Biochemist: The target is a NifU family protein, or possibly one domain of it.

Target: MDEVSVAAAVEELRRPLRADGADLVLVRADPRTALVELRLELDGVGCAECILPPERLAEVVADVLRRGIPQEFELVLHDPRIPPA

The starting binder is a nanobody, numbered straight along its chain.

Starting design: QVQLQESGGGLVQAGGSLRLSCAASGQTSSINSMGWFRQAPGKEREFVALIFLRSGTTYYADSVQGRFTISRDNAETTVYLQMNSLKPEDTAVYYCAARLPITLNNGGGFAYWGQGTQVTVSS

Every structure and outcome we discuss is computed, a plausible prediction that no experiment has checked. The first candidate is S33T. Ser33 sits in CDR1 and hydrogen-bonds to the target's Glu74 through both its backbone and its side chain. Is S33T likely to strengthen binding?

Structural biologist: No, it probably weakens it, and by a large margin, so the starting design remains the incumbent. Thr33 keeps a side-chain hydrogen bond to Glu74, but the backbone one disappears. Nearby, the binder's Asn32 loses its packing on Glu74 and Tyr59 its packing on Arg32. Threonine keeps the hydroxyl and adds a methyl, so the likely problem is extra bulk in a tight spot.

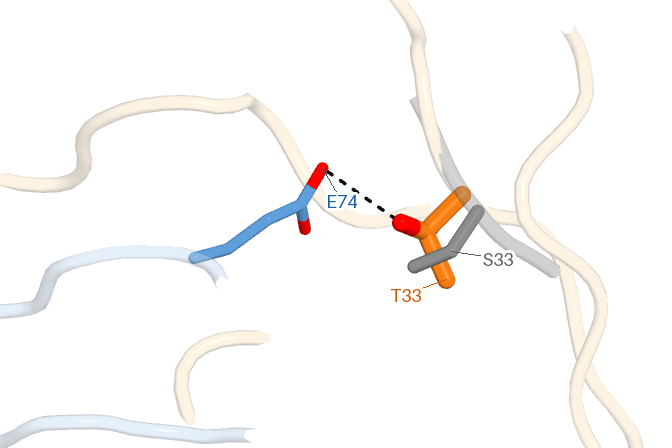
Close-up of S33T, with the old side chain in gray, the new one in orange and the target's Glu74 in blue. In every panel, a dashed line is a polar contact in that particular model; only those that persist from model to model count as bonds in the text.

Biochemist: Next is F52Y, in CDR2. Phe52 lies against Ala34, Glu72, Phe73 and Glu74 of the target. Is F52Y a gain-of-affinity substitution?

Structural biologist: No, it is predicted to reduce affinity, again by a lot, and the incumbent stays. Tyr52 covers the same four target residues, and the only listed loss is Tyr59's packing on Arg32. The ring is unchanged apart from a new hydroxyl, so that polar group is probably poorly accommodated here.

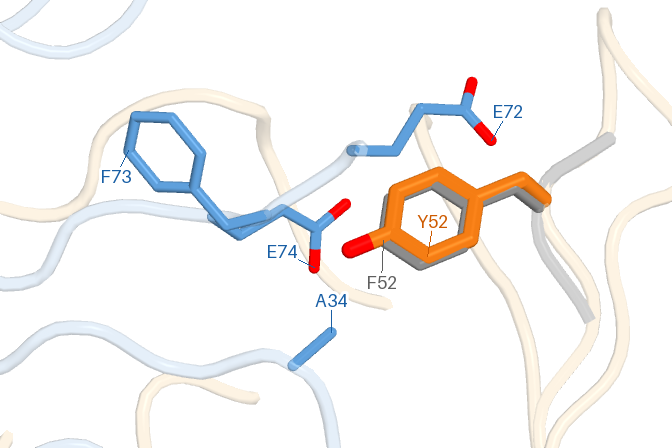
Close-up of F52Y with the target's Ala34, Glu72, Phe73 and Glu74.

Biochemist: The next candidate is a pair, S33N/N106F. Ser33 makes those two hydrogen bonds to Glu74, while Asn106, in CDR3, only grazes Val76 and His78. Hey, S33N/N106F: good idea or bad idea for binding?

Structural biologist: Bad idea; predicted binding drops sharply, and the incumbent is unchanged. The model can't place the variant reliably on the target, so there are no new contacts to interpret. Asparagine is larger than serine, which would fit a tight site at 33, but the bulky Phe106 came along with it and the two effects can't be separated.

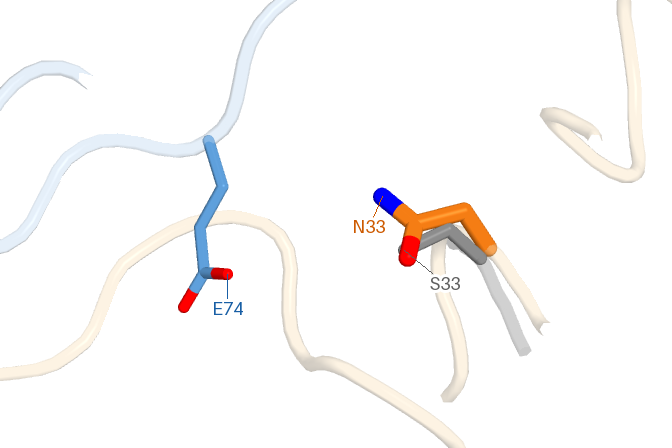
Close-up of S33N with the target's Glu74.

Biochemist: Now L100A, in CDR3. Leu100 makes only slight contact with Glu74. What happens to binding in the L100A variant?

Structural biologist: It likely goes up, by a clear margin, and L100A becomes the incumbent. Ala100 touches Glu74 as lightly as leucine did, so the contacts themselves don't explain the gain. One inference is that a large greasy side chain earned little beside an acidic residue, and trimming it costs nothing.

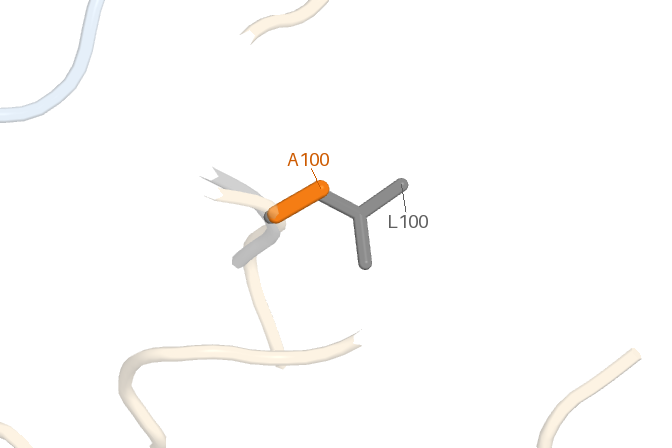
Close-up of L100A, with no target residue close enough to be drawn.

Biochemist: Back to position 52 on that new background, with F52M. Phe52 still packs against Ala34, Glu72, Phe73 and Glu74. Is F52M likely to strengthen binding?

Structural biologist: Yes, likely, by a clear margin, and F52M joins L100A in the incumbent. Met52 actually touches less, packing on Glu72 and Glu74 only, while the binder's Arg99 gains a side-chain hydrogen bond to the backbone of Ala34. Methionine is flexible and carries no hydroxyl, so it may settle into this site more easily than either aromatic ring.

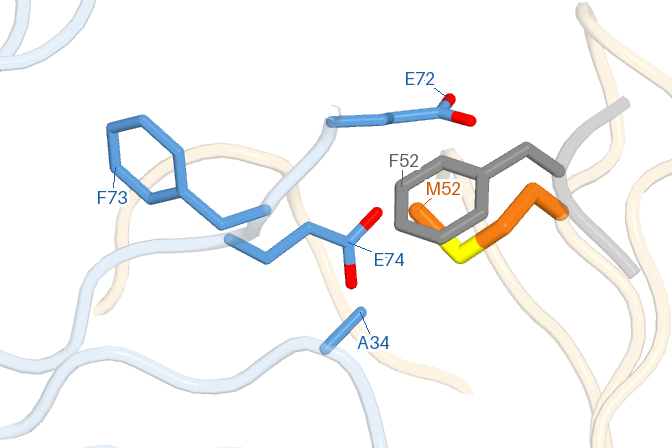
Close-up of F52M with the target's Ala34, Glu72, Phe73 and Glu74.

Biochemist: G108D is next, late in CDR3. Gly108 lightly touches Arg28, Leu35, Glu37 and Val76 of the target. Is G108D a gain-of-affinity substitution?

Structural biologist: No, affinity is predicted to be essentially unchanged, so the incumbent stays. Asp108 makes the same faint contacts, minus Glu37. A negative charge should suit Arg28 and dislike Glu37, so the two may roughly cancel.

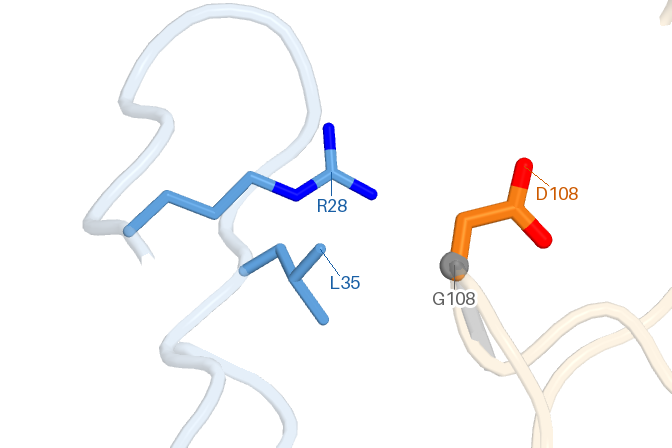
Close-up of G108D with the target's Arg28 and Leu35.

Biochemist: In CDR1, Asn32 hydrogen-bonds to Glu74 through its side chain. Hey, N32Y: good idea or bad idea for binding?

Structural biologist: Bad idea; the model expects a large drop, and the incumbent holds. It finds no dependable placement for the variant, so Tyr32's contacts can't be read. Probably a big aromatic ring is a poor substitute for a compact amide that pairs with Glu74.

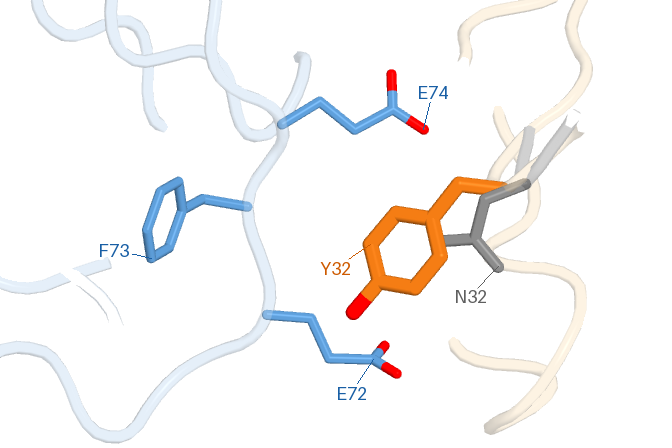
Close-up of N32Y with the target's Glu72, Phe73 and Glu74.

Biochemist: R99Y removes a busy CDR3 residue. Arg99 forms a salt bridge with Glu74, packs on it, and hydrogen-bonds through its side chain to the backbones of Thr33 and Ala34. What happens to binding in the R99Y variant?

Structural biologist: It likely goes down, and a long way, so the incumbent keeps Arg99. Here too the variant has no trustworthy pose. The simplest inference is charge: tyrosine has no positive group with which to answer Glu74.

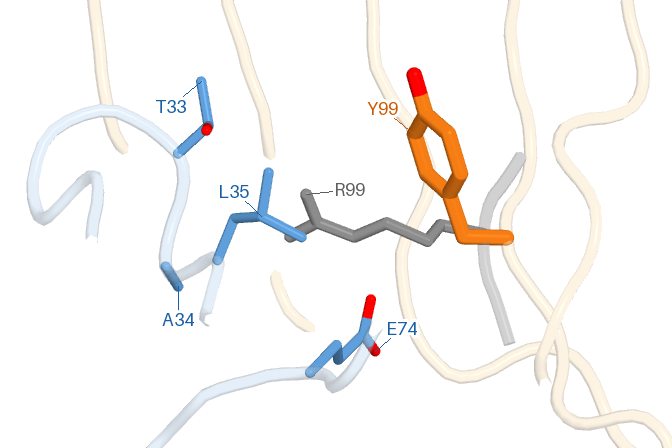
Close-up of R99Y, the variant laid onto the earlier design's pose, with the target's Thr33, Ala34, Leu35 and Glu74.

Biochemist: P101E is also in CDR3. Pro101 pairs backbone to backbone with Leu75 on a target strand. Is P101E likely to strengthen binding?

Structural biologist: No, it probably weakens it. The loss is plain rather than drastic, and the incumbent stays. That is surprising on contacts alone: Glu101 keeps the backbone pairing and adds a salt bridge with the target's Arg66. Ser33 also regains its backbone hydrogen bond to Glu74, Arg99 packs on Leu35, and Thr103 packs on Val76. The contacts don't account for the drop, though losing proline's stiffness may cost the loop something.

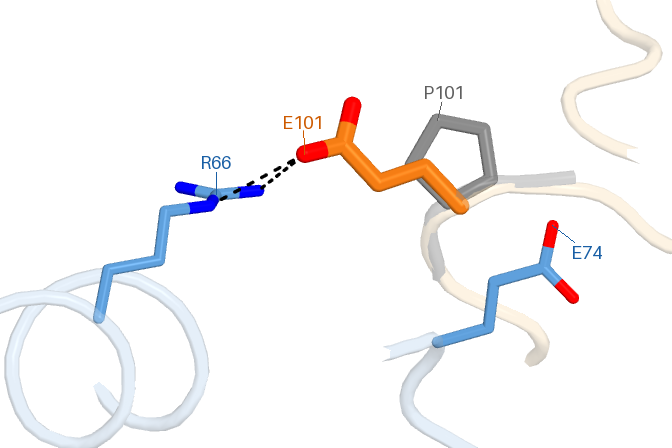
Close-up of P101E with the target's Arg66 and Glu74.

Biochemist: Gly108 again, this time G108Y. The glycine has its light contacts with Arg28, Leu35, Glu37 and Val76. Is G108Y a gain-of-affinity substitution?

Structural biologist: No, it is predicted to reduce affinity heavily, and the incumbent keeps its glycine. Tyr108 holds no steady contact with the target at all. The small aspartate was tolerated here, so the size of the ring is the likely trouble.

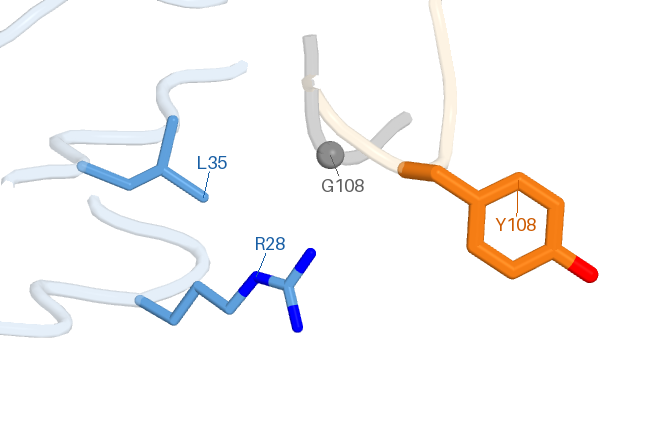
Close-up of G108Y with the target's Arg28 and Leu35.

Biochemist: P101H brings a different side chain to the position that pairs with Leu75. Hey, P101H: good idea or bad idea for binding?

Structural biologist: Bad idea; predicted binding drops, plainly but not drastically, and Pro101 stays in the incumbent. His101 keeps the backbone pairing, and it both packs on and hydrogen-bonds to Arg66. Ser33 regains its backbone bond to Glu74, but Arg99 loses its bond to the backbone of Ala34. As with glutamate, reaching Arg66 doesn't pay, which is consistent with proline's stiffness being worth more.

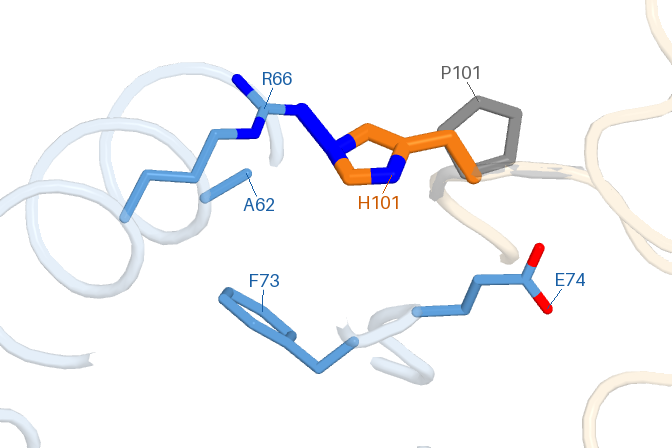
Close-up of P101H with the target's Ala62, Arg66, Phe73 and Glu74.

Biochemist: L104Y is further along CDR3. Leu104 packs against Pro54, Glu55, Ala58, Leu77 and Ile82. What happens to binding in the L104Y variant?

Structural biologist: It likely goes down, by a large margin, leaving the incumbent as it was. Tyr104 holds on to Ala58 and Ile82 only. Neighbors shift too: Asn105 loses its packing on His78 and Ile82 but gains a side-chain bond to the backbone of Ile82, and Ile102 trades Glu59 for Leu75. A polar hydroxyl probably sits badly in this mostly greasy site.

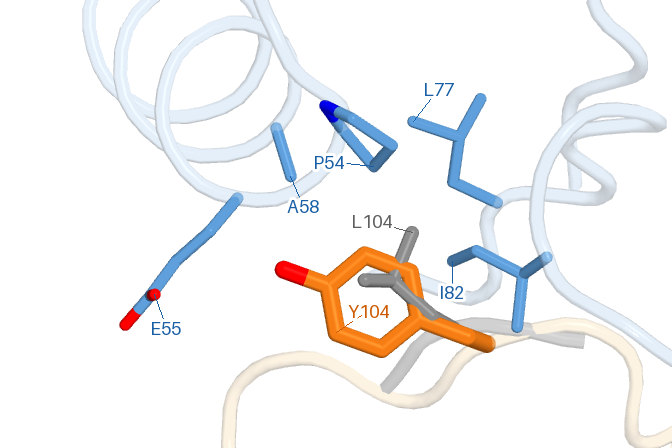
Close-up of L104Y with the target's Pro54, Glu55, Ala58, Leu77 and Ile82.

Biochemist: S33T returns, now on the background carrying Ala100 and Met52. In this incumbent Ser33 has just its side-chain hydrogen bond to Glu74. Is S33T likely to strengthen binding?

Structural biologist: No, it probably weakens it, as severely as before, and the incumbent stays. Thr33 keeps the bond to Glu74, Met52 picks up packing on Ala34, and Arg99 picks up packing on Leu35. The listed contacts look fine, so they don't explain the loss; the added methyl remains the likeliest culprit.

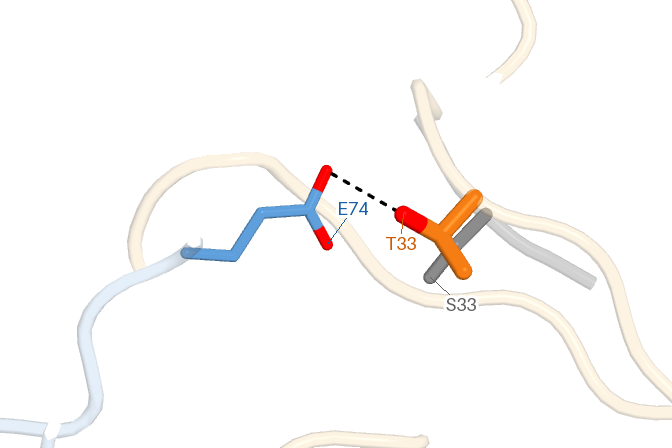
Close-up of S33T on the newer background with the target's Glu74.

Biochemist: N32H/I102K changes two loops at once. Asn32 hydrogen-bonds to Glu74, and Ile102, in CDR3, packs on Ala58, Glu59 and Ala62 of a target helix. Is N32H/I102K a gain-of-affinity substitution?

Structural biologist: No, it is predicted to reduce affinity by a large margin, and the incumbent is unchanged. Neither new residue gets a reliable position. Lysine would put a charge against the helix's two alanines, a plausible reason, but the histidine changed alongside it and the pair can't be untangled.

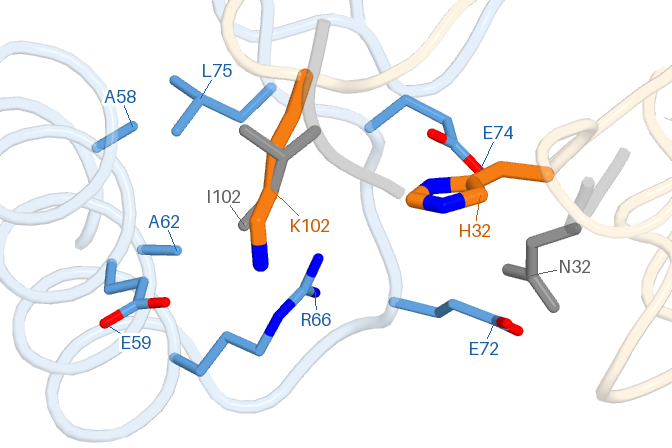
Close-up of I102K and N32H with the target's Ala58, Glu59, Ala62, Arg66, Glu72, Glu74 and Leu75.

Biochemist: Another CDR3 pair, A100Y/G108L. Ala100 just grazes Glu74, and Gly108 lightly touches Arg28, Leu35, Glu37 and Val76. Hey, A100Y/G108L: good idea or bad idea for binding?

Structural biologist: Bad idea; the predicted drop is large, and both small residues stay in the incumbent. Tyr100 still only grazes Glu74, Leu108 is left with a faint touch on Arg28, and Arg99 loses its bond to the backbone of Ala34. Both edits add bulk where little was present, though which one does the harm is unresolved.

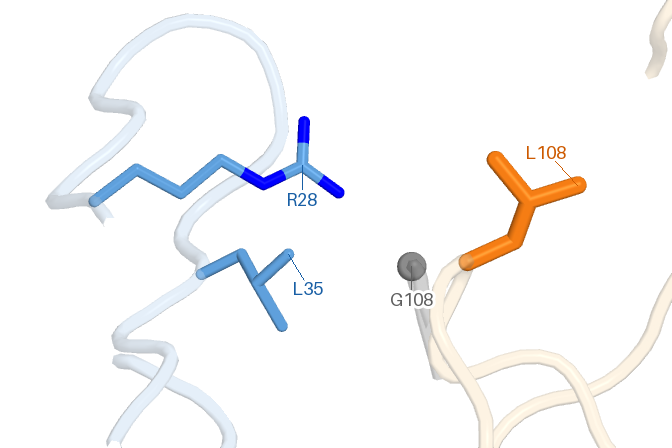
Close-up of G108L with the target's Arg28 and Leu35.

Biochemist: N105G/N106M comes next. Asn105 pairs with Leu77 backbone to backbone, packs on His78 and Ile82, and reaches the backbone of Asp79 with its side chain. Asn106 only brushes Val76 and His78. What happens to binding in the N105G/N106M variant?

Structural biologist: It likely goes down, far down, so the incumbent stands. Gly105 keeps the pairing with Leu77 and adds a backbone bond to His78, but the packing and the link to Asp79 are gone. Met106 brushes His78 alone. Glycine has no side chain to make those contacts, a likely cause, though Met106 may contribute.

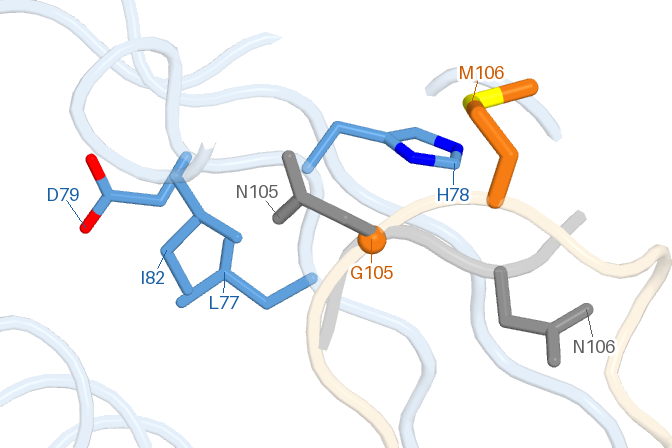
Close-up of N105G and N106M with the target's Leu77, His78, Asp79 and Ile82.

Biochemist: L104F/N106I revisits two of those positions. Leu104 packs on Pro54, Glu55, Ala58, Leu77 and Ile82, and Asn106 has its faint contacts with Val76 and His78. Is L104F/N106I likely to strengthen binding?

Structural biologist: Yes, likely, by a clear margin, and both edits enter the incumbent. Phe104 covers the same five target residues, and Ile106 touches what Asn106 did. Gly108 gains a backbone hydrogen bond to Glu37, and Ile102 swaps Glu59 for Leu75, while Asn105 gives up His78. An aromatic ring without tyrosine's hydroxyl plausibly suits the greasy site, but the two edits were never tried apart.

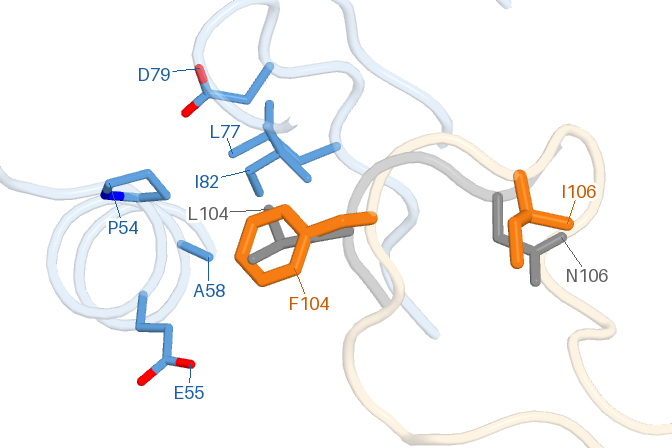
Close-up of L104F and N106I with the target's Pro54, Glu55, Ala58, Leu77, Asp79 and Ile82.

Biochemist: T103V/I106V starts from that design. Thr103 pairs backbone to backbone with Leu75 and Leu77, and Ile106 lightly touches Val76 and His78. Is T103V/I106V a gain-of-affinity substitution?

Structural biologist: No, it is predicted to reduce affinity, plainly though not severely, and the incumbent stays. Both new valines keep every contact their predecessors had, so the contacts offer no explanation, and neither edit can be singled out.

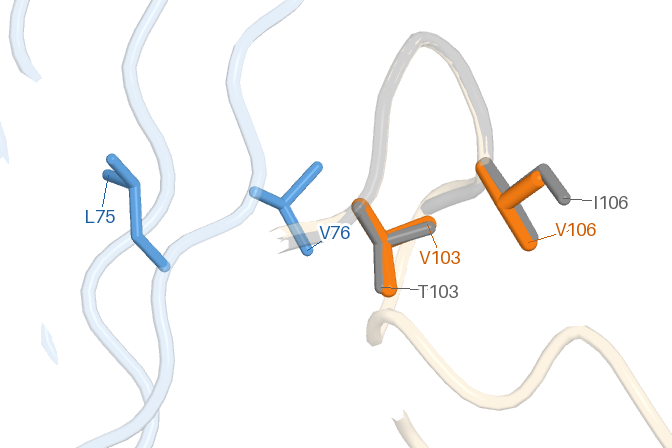
Close-up of T103V and I106V with the target's Leu75 and Val76.

Biochemist: S55R/I106N joins a CDR2 edit to one in CDR3. Ser55 hydrogen-bonds to Glu72 through its side chain, and Ile106 has the same light contacts. Hey, S55R/I106N: good idea or bad idea for binding?

Structural biologist: Bad idea; predicted binding falls a long way, and the incumbent survives. Arg55 packs on Glu72 without the hydrogen bond, Asn32 gains packing on Glu74, and Gly108 loses its backbone bond to Glu37. Opposite charge alone evidently doesn't rescue the pair. Arginine's size may be the issue, but the return to Asn106 may matter as well.

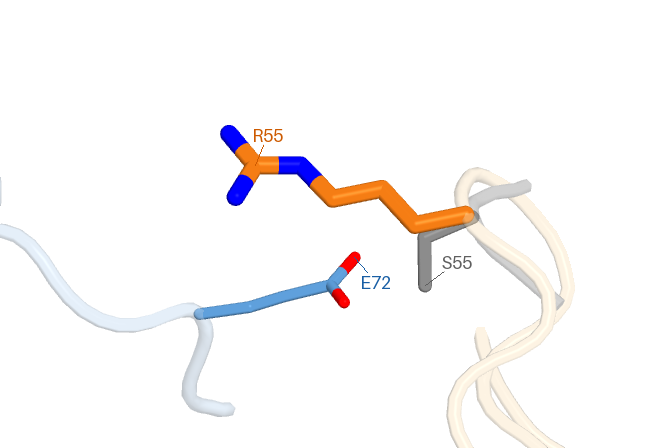
Close-up of S55R with the target's Glu72.

Biochemist: That was the last candidate. Which design comes out on top?

Structural biologist: The incumbent carrying F52M, L100A, L104F and N106I, which is predicted to bind far better than the starting design.

Final design: QVQLQESGGGLVQAGGSLRLSCAASGQTSSINSMGWFRQAPGKEREFVALIMLRSGTTYYADSVQGRFTISRDNAETTVYLQMNSLKPEDTAVYYCAARAPITFNIGGGFAYWGQGTQVTVSS

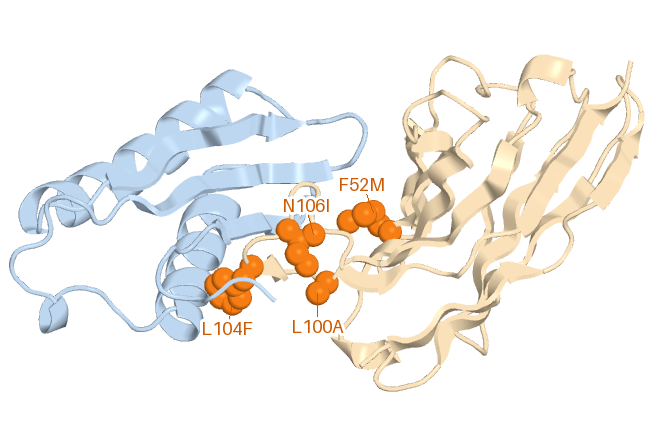
The whole final complex, with the target in pale blue, the binder in pale orange and the side chains that differ from the start as orange spheres.

Biochemist: So what does this target want from a binder?

Structural biologist: The predictions favor a precise answer to Glu74: a positive Arg99, a compact amide at Asn32 and a small serine at 33, where even threonine costs a lot. Beside them, position 52 favors flexible, greasy methionine and disfavors tyrosine.

In CDR3, backbone pairing with Leu75 and Leu77 runs along the target strand. Pro101 is best left alone, since neither side chain that reached Arg66 helped. Position 104 wants a greasy side chain against Pro54, Ala58, Leu77 and Ile82; phenylalanine looks good, though it arrived with Ile106, and tyrosine looks poor. Ile102 and Asn105 probably deserve keeping for their contacts, as does Ser55 for its bond to Glu72, but each was tested only in a pair.

Position 100 favors a small residue, as L100A shows on its own. Gly108 tolerates aspartate but not tyrosine, so bulk is the thing to avoid there. The wider caution is that new contacts, even a salt bridge, don't guarantee a predicted gain.